Engineer: The target is a transposase from Cyanophyceae: MSEATLSISITELIPMLTAIAERNWEKFKEVEKQFVTKHGVEAWEEFFAFRLKPALDKDSDRWLLIQWCSQGIKSIKTVA

The starting nanobody, numbered sequentially along its chain, is: QVQLVESGGGMVQPGGSLRLSCAASGFISDFSYLSWVRRAPGKGPEWVSVISLLDGLTSYADSVEGRFTISRDNAKNTLYLQMNSLKPEDTALYYCARILFTSLYGRFDYWGQGTQVTVSS

Predicted structure:
């Protein structure tokens, strides 16, 4: 784990956990976009897998999965 | 390059069971999710189930909860959907898809060709 990753986890984790606790998908997307803009998509994948996901209770983790699956389906609704 | 190939569909009577398979070739990151999606005649796609490749967490649509079980082989290249207590409304083309840990763009970036499930007398 790099020094930069450690610094990122404290500052960035709280806003994401807050959005998830509020069940606020639009806020979560906004915070994710800001993270990726600042740190890149590779950093996001690592941060999500090793910092954010382990900090979620099962209900919150499942809620997030449902949002990803549901929103992804809406964006592909016109494909066969 | 990732390819997903579904199989195991067929005709079955109401109350019956089927097990669908999804064979994956190519590299799939442990940061990915694999999902089953279905499309009934004349309807848009409906999400069915998802499994995390990182920790195995699963989730199901309400319409299939308690009847369908998603699982992954220990070899990690095959996804399954065990479908029990099948109903006529489960008739659909079933797809296996990969989902990435992001909300920013095309989250369903790989799809199989689908396998047909028909529940009829």
């Amino acid at each position: 784990m790099s020094e930069a990753t450690l610094s990122i986890s404290i500052t960035e984790l709280i806003p994401m956990l807050t959005a998830i606790a509020e069940r606020n998908w639009e806020k979560f997307k906004e915070v994710e976009k800001q993270f990726v803009t600042k740190h890149g998509v590779e950093a996001w994948e690592e941060f999500f897998a090793f910092r954010l996901k382990p900090a979620l209770d099962k209900d919150s983790d499942r809620w997030l999965l449902i949002q990803w699956c549901s929103q992804g389906i809406k964006s592909i609704k016109t494909v066969a | 390059q990732v390819q997903l190939v579904e199989s195991g569909g067929g005709m079955v009577q109401p109350g019956g069971s089927l097990r669908l398979s999804c064979a994956a070739s190519g590299f799939i990151s442990d940061f990915s999710y694999l999902s089953w999606v279905r499309r009934a005649p004349g309807k848009g796609p409906e999400w069915v189930s998802v499994i995390s490749l990182l920790d195995g967490l699963t989730s199901y649509a309400d319409s299939v909860e308690g009847r369908f079980t998603i699982s992954r082989d220990n070899a990690k290249n095959t996804l399954y959907l065990q479908m029990n207590s099948l109903k006529p409304e489960d008739t659909a083309l079933y797809y296996c898809a990969r989902i990435l840990f992001t909300s920013l763009y095309g989250r369903f970036d790989y799809w199989g060709q689908g396998t047909q499930v028909t529940v009829s007398s």

Analyst: All structures and binding effects discussed here are model predictions, not experimental findings.

Engineer: The first mutant changes binder phenylalanine 31 to tyrosine in CDR1 and valine 50 to tyrosine in CDR2. Phe31 rests against target Glu45, Ala49 and Phe50, and Val50 against target Leu65 and Cys69. Could these mutations boost binding?

Analyst: No, predicted binding falls, so the starting design remains the working design. The mutant cannot be placed reliably. Tyrosine may be too bulky at 50, but either mutation could be responsible.

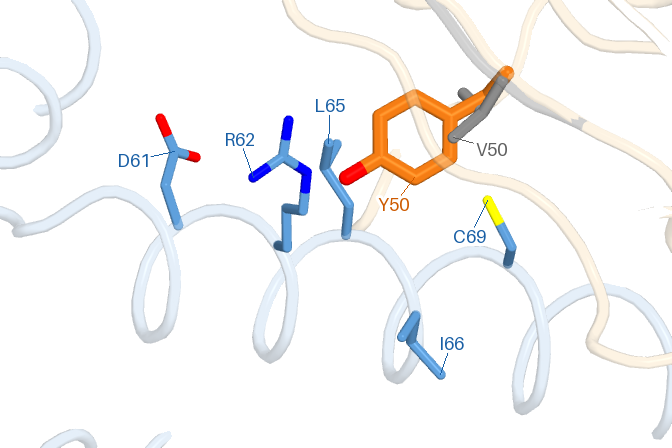
Valine 50 to tyrosine, overlaid on the earlier pose, with the old side chain gray, the new one orange, and target Asp61, Arg62, Leu65, Ile66 and Cys69 blue. In every panel, a dashed line is a polar contact in that particular model; some don't hold up in repeat predictions, and the text doesn't count them.

Engineer: In CDR2, Asp55 forms a salt bridge with target Lys53 but sits near the like-charged target Asp61. Does aspartate 55 to tyrosine make a better or worse binder?

Analyst: Neither; predicted binding is comparable, and Asp55 stays. The pose shifts, with tyrosine meeting target Asp57, Lys58 and Asp61 and hydrogen bonding to the target backbone at Leu56 and Lys58. These contacts may offset the lost salt bridge.

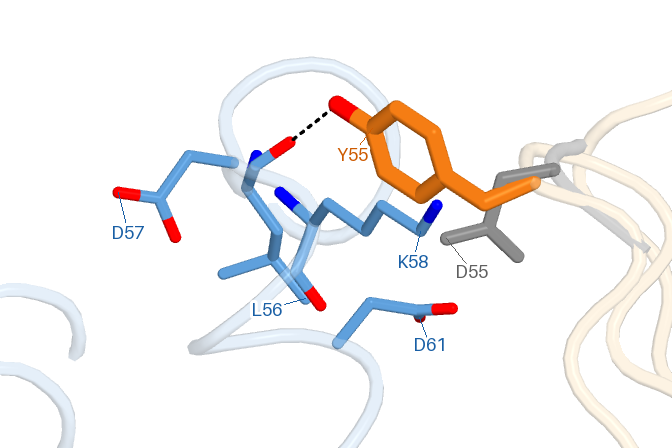
Aspartate 55 to tyrosine near target Leu56, Asp57, Lys58 and Asp61, with the old binder overlaid on the new pose.

Engineer: Next come aspartate 30 to arginine in CDR1 and phenylalanine 101 to alanine in CDR3. Asp30 has no stable contact, while Phe101 touches target Phe48 and Trp68 and bonds through its backbone to target Trp44. Where does this mutant stand?

Analyst: Ahead in predicted binding, and it becomes the working design. Ala101 keeps those contacts, while Arg30 only grazes target Phe50. The ring at 101 seems dispensable, though this pair cannot apportion credit.

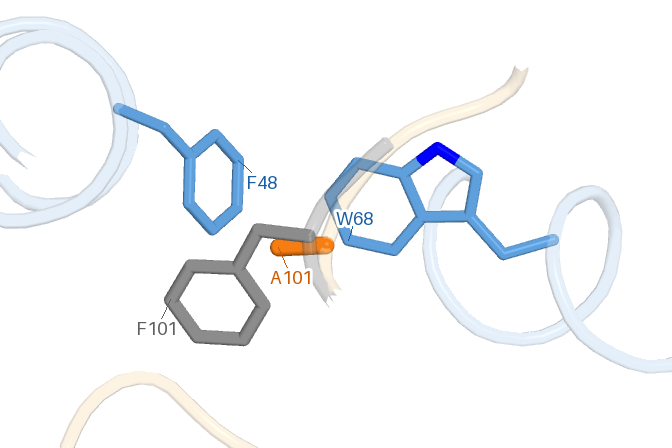
Phenylalanine 101 to alanine beside target Phe48 and Trp68.

Engineer: In CDR3, Ile99 brushes target Cys69 and Arg107 lies against target Gly72. Is binding worse with isoleucine 99 to tyrosine plus arginine 107 to glutamine?

Analyst: Yes, it is predicted to be worse, so neither is kept. Tyr99 reaches target Trp68, while Gln107 only skims target Gly72 and Ser75. A rigid ring may fit poorly at 99.

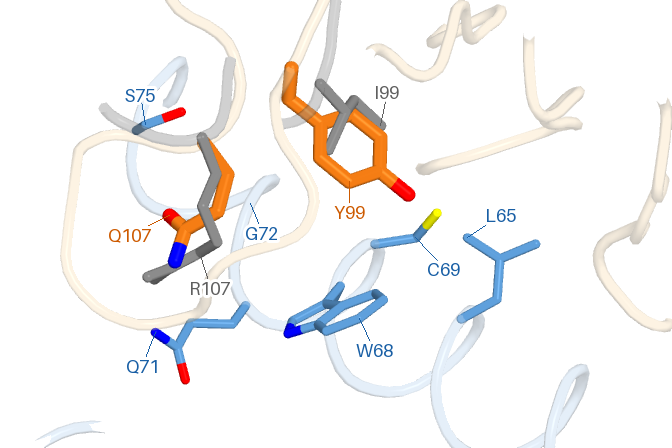
Isoleucine 99 to tyrosine and arginine 107 to glutamine near target Trp68, Cys69, Gly72 and Ser75.

Engineer: Phe108 in CDR3 covers target Cys69, Gly72, Ile73 and Ile76. Could phenylalanine 108 to tyrosine strengthen binding?

Analyst: Yes, modelled binding improves, and the mutation is carried forward. The ring still covers target Gly72, Ile73 and Ile76, and a hydrogen bond forms to the backbone of target Cys69. The hydroxyl probably adds a polar anchor while preserving hydrophobic packing. Binder Ile99 also settles against target Trp68 and Cys69.

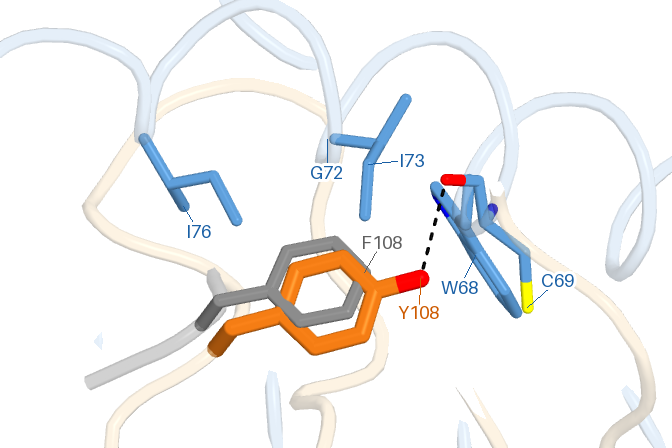
Phenylalanine 108 to tyrosine with target Cys69, Gly72, Ile73 and Ile76.

Engineer: With Tyr108 so placed and binder Val50 on target Leu65 and Cys69, do valine 50 to methionine and tyrosine 108 to tryptophan make a better or worse binder?

Analyst: A far worse one, by prediction, and both are dropped. No dependable pose emerges, so contacts cannot explain it. Both replacements are larger, making crowding a possibility.

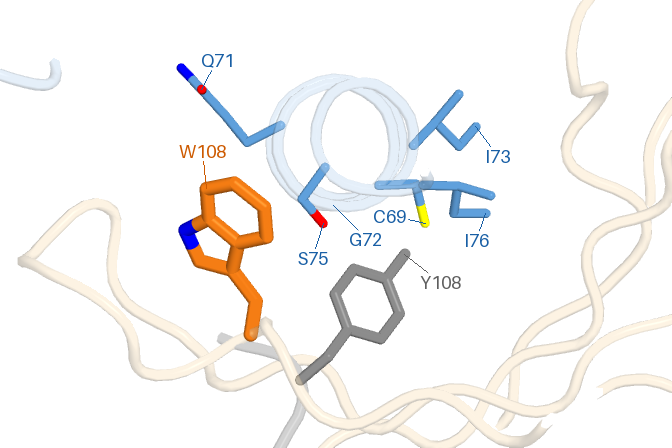
Tyrosine 108 to tryptophan with target Cys69, Gly72, Ile73 and Ile76.

Engineer: Binder Ala101 touches target Phe48 and Trp68, with its backbone bonded to target Trp44. Where does reverting alanine 101 to phenylalanine leave us?

Analyst: Behind the working design in predicted binding, so alanine stays. Phenylalanine touches the same aromatic residues but loses the backbone bond. This single change suggests that a small side chain lets the loop sit better.

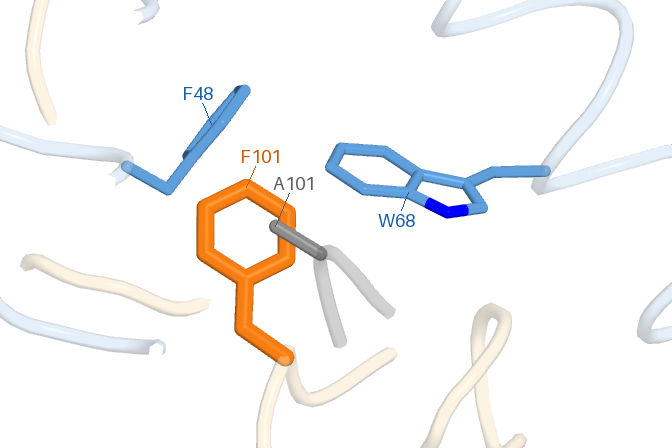
Alanine 101 to phenylalanine beside target Phe48 and Trp68.

Engineer: Binder Ile99 now contacts target Trp68 and Cys69. Is isoleucine 99 to tyrosine worse on its own?

Analyst: Yes, computed binding weakens, and it is set aside. Tyrosine contacts target Trp68 and hydrogen bonds to its backbone but gives up Cys69. An aliphatic shape may matter more here than an added bond.

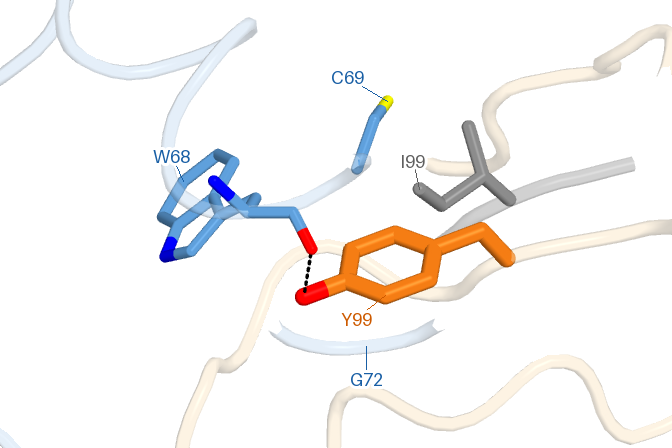
Isoleucine 99 to tyrosine near target Trp68, Cys69 and Gly72.

Engineer: Leu57 in CDR2 leans on target Asp61 and Arg62, and binder Ala101 on target Phe48 and Trp68. Could leucine 57 to serine with alanine 101 to leucine improve binding?

Analyst: No, binding is expected to drop, and neither is adopted. Leu101 retains alanine's contacts, but Ser57 scarcely reaches target Lys53, and binder Thr58 loses its backbone bond to target Arg62. Lost CDR2 packing, extra bulk at 101, or both could be responsible.

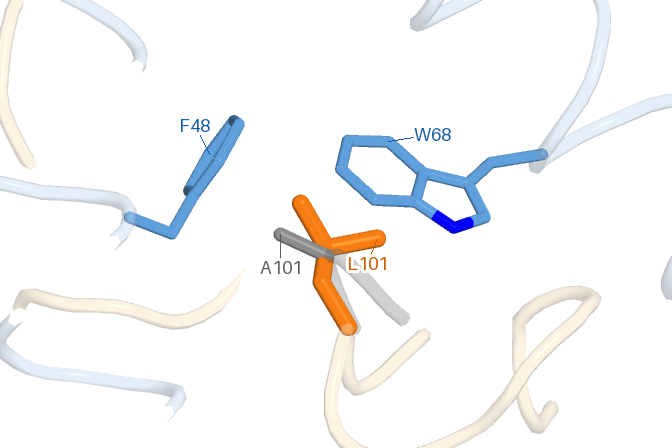
Alanine 101 to leucine beside target Phe48 and Trp68.

Engineer: In CDR3, Leu104 meets target Glu32, Lys33 and Val36, and Tyr105 meets target Val41. Do leucine 104 to lysine and tyrosine 105 to valine help or hurt?

Analyst: They hurt predicted binding, so the working design stands. Lys104 only grazes target Glu32, Val105 moves to target Trp25, Gln71 and Gly72, and binder Thr102 loses its hydrogen bond to Glu32. Lysine may be a poor substitute for leucine's nonpolar packing, though its effect is not isolated.

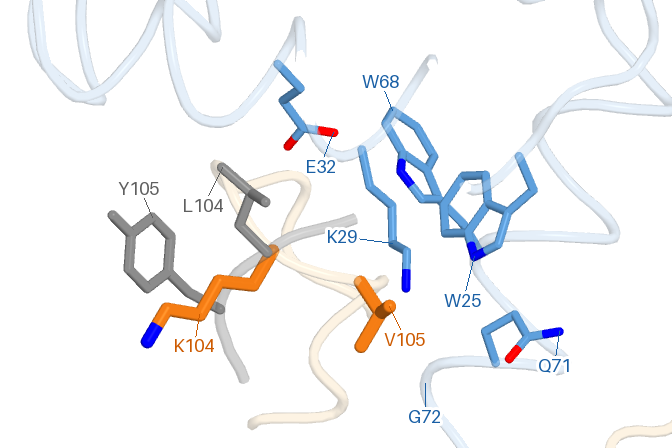
Leucine 104 to lysine and tyrosine 105 to valine near target Trp25, Glu32, Gln71 and Gly72, with the old binder overlaid on the new pose.

Engineer: Binder Ile99 still touches target Trp68 and Cys69, and Arg107 touches target Gly72. Where does isoleucine 99 to leucine with arginine 107 to glutamine stand?

Analyst: Ahead in the predictions, and both join the working design. Leu99 keeps the same partners, while Gln107 lies along target Gln71 and Gly72, bonding to the latter's backbone. Binder Thr102 and Ser103 gain hydrogen bonds to target Trp68, although Tyr108 loses its bond to target Cys69. The loop may seat better overall, but neither mutation can take sole credit.

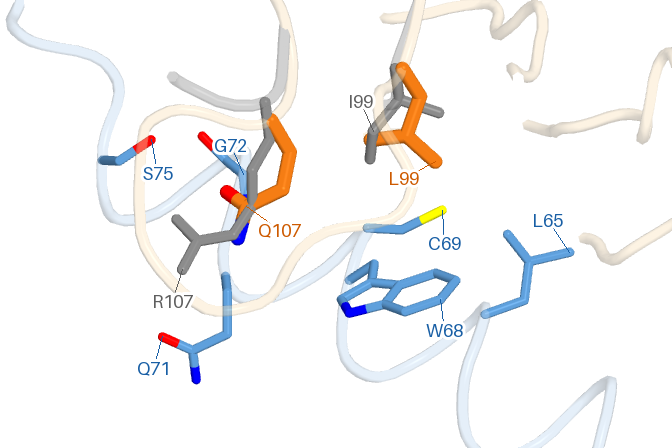
Isoleucine 99 to leucine and arginine 107 to glutamine near target Trp68, Cys69, Gln71 and Gly72.

Engineer: Binder Asp55 still pairs with target Lys53, close to target Asp61. Is aspartate 55 to glycine worse?

Analyst: Yes, predicted binding is far worse, and aspartate stays. Glycine makes no lasting contact, and neighboring Leu54 loses target Ala49 and Lys53. Unlike tyrosine, glycine offers nothing in place of the salt bridge, and it may loosen the loop.

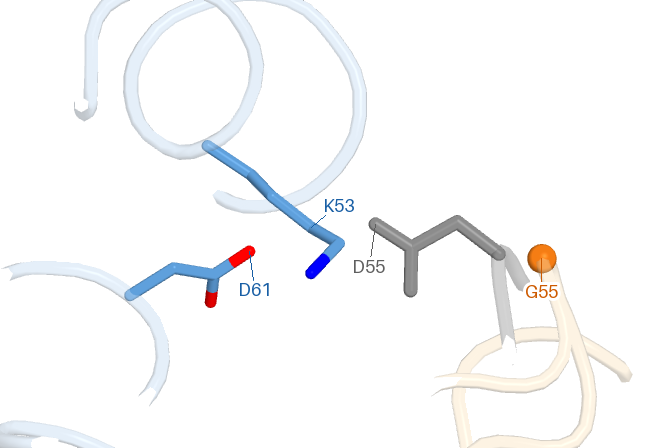
Aspartate 55 to glycine near target Lys53 and Asp61.

Engineer: Binder Ala101 sits against target Phe48 and Trp68, and Gln107 against target Gln71 and Gly72. Could alanine 101 to leucine with glutamine 107 to phenylalanine boost binding?

Analyst: No, modelled binding falls sharply, and both are discarded. Leu101 finds no new partners, while Phe107 loses glutamine's hydrogen bond and merely brushes target Ser75. Binder Tyr33 also loses target Trp68. Bulk at either position may disturb the fit.

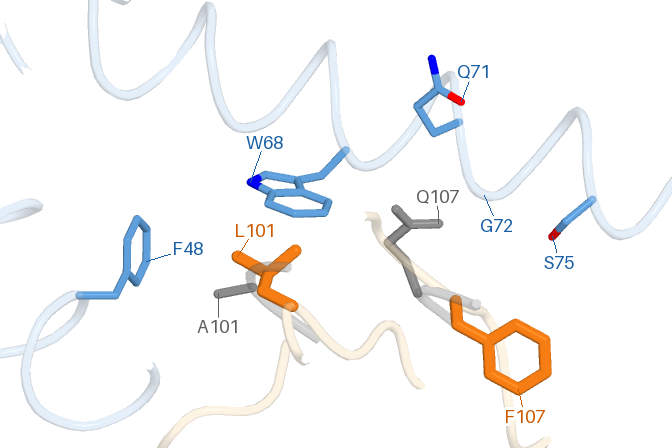
Alanine 101 to leucine and glutamine 107 to phenylalanine with target Phe48, Trp68, Gln71, Gly72 and Ser75.

Engineer: Ser103 in CDR3 touches target Trp25 and Lys29 and hydrogen bonds to target Glu32 and Trp68. Does serine 103 to threonine make a better or worse binder?

Analyst: A much worse one in the predictions, so serine remains. Threonine keeps the bonds to Glu32, but both it and binder Thr102 lose their bonds to Trp68. The site probably has too little room for the extra methyl group.

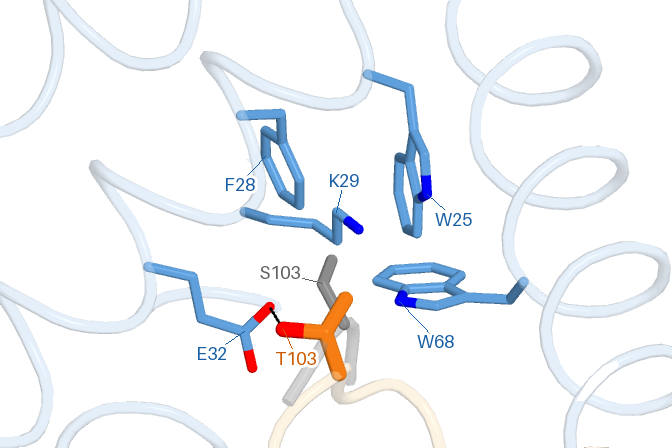
Serine 103 to threonine among target Trp25, Phe28, Lys29, Glu32 and Trp68.

Engineer: Binder Val50 rests on target Leu65 and Cys69. Where does valine 50 to leucine stand against the working design?

Analyst: Behind it in predicted binding, so valine stays. Leucine keeps those partners, but binder Tyr33 loses target Trp68, and binder Leu54 and Asp55 no longer pack against target Lys53. Extra bulk may displace its neighbors, consistent with the tyrosine and methionine mutants.

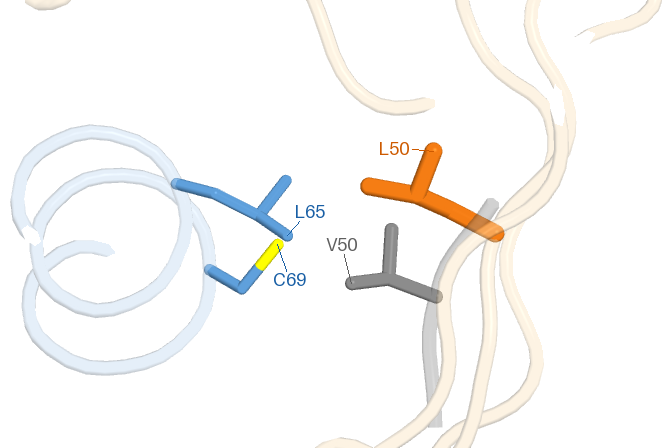
Valine 50 to leucine beside target Leu65 and Cys69.

Engineer: Ser59 in CDR2 only skims target Leu65 and Ile66. Is serine 59 to lysine worse?

Analyst: Yes, computed binding declines, and it is not kept. Lysine gains packing against target Ile66, so the contacts do not explain the loss. A charge beside this nonpolar patch may be costly.

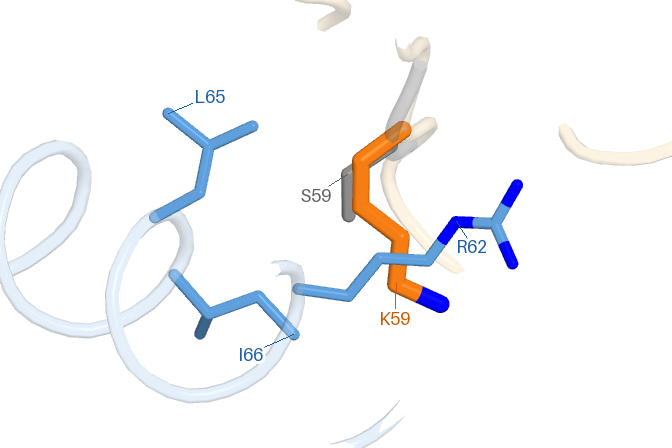
Serine 59 to lysine near target Arg62, Leu65 and Ile66.

Engineer: Binder Tyr105 touches target Val41. Could tyrosine 105 to glycine strengthen binding?

Analyst: Yes, predicted binding improves, and glycine is kept. It has no stable target contact, and binder Leu104 loses target Glu32, but Tyr108 regains its bond to the backbone of target Cys69 and its contact with target Ile76. The benefit may be indirect, with glycine freeing CDR3 to settle.

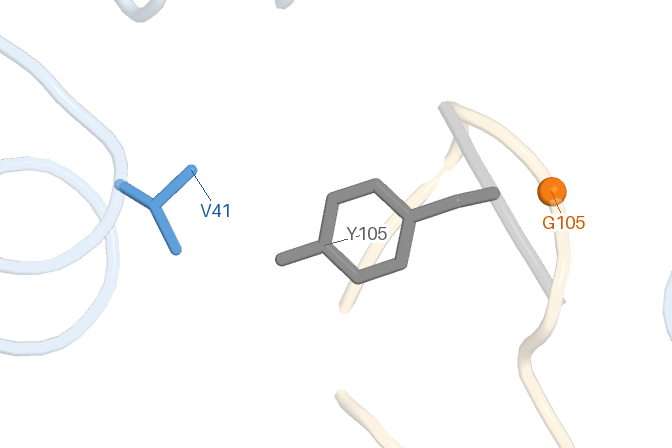
Tyrosine 105 to glycine near target Val41.

Engineer: Which design is best overall?

Analyst: The one combining aspartate 30 to arginine, isoleucine 99 to leucine, phenylalanine 101 to alanine, tyrosine 105 to glycine, arginine 107 to glutamine and phenylalanine 108 to tyrosine. It is predicted to bind far better than the start, with a confidently modelled interface.

Its sequence is: QVQLVESGGGMVQPGGSLRLSCAASGFISRFSYLSWVRRAPGKGPEWVSVISLLDGLTSYADSVEGRFTISRDNAKNTLYLQMNSLKPEDTALYYCARLLATSLGGQYDYWGQGTQVTVSS

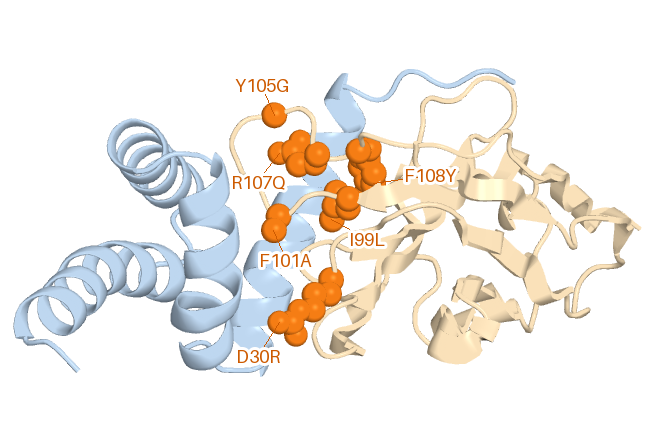
The whole final complex, with the target pale blue, the binder pale orange, and side chains that differ from the start as orange spheres.

Engineer: What does this target want from a binder?

Analyst: The predictions favor close hydrophobic packing along its helical surface from Leu65 to Ile73 and on to Ile76. Binder Tyr33 and framework Val37, Pro45, Trp47 and Trp111 supply part of it, though none was varied. Alongside them, the favored choices are compact valine at 50, an aliphatic residue at 99, and tyrosine at 108 for both packing and a hydrogen bond.

Elsewhere in CDR3, they favor small residues: alanine at 101 against the target's aromatic rings, serine at 103 bonding to target Glu32 and Trp68, and glycine at 105. Glutamine at 107 is favored together with Leu99. In CDR2, position 55 appears to need a side chain that engages the target, such as aspartate pairing with Lys53. Keeping binder Leu57 and Leu104 looks prudent, though that rests on paired mutations.

The predictions argue against added bulk at binder positions 50, 101 and 103, tyrosine at 99, glycine at 55 and lysine at 59.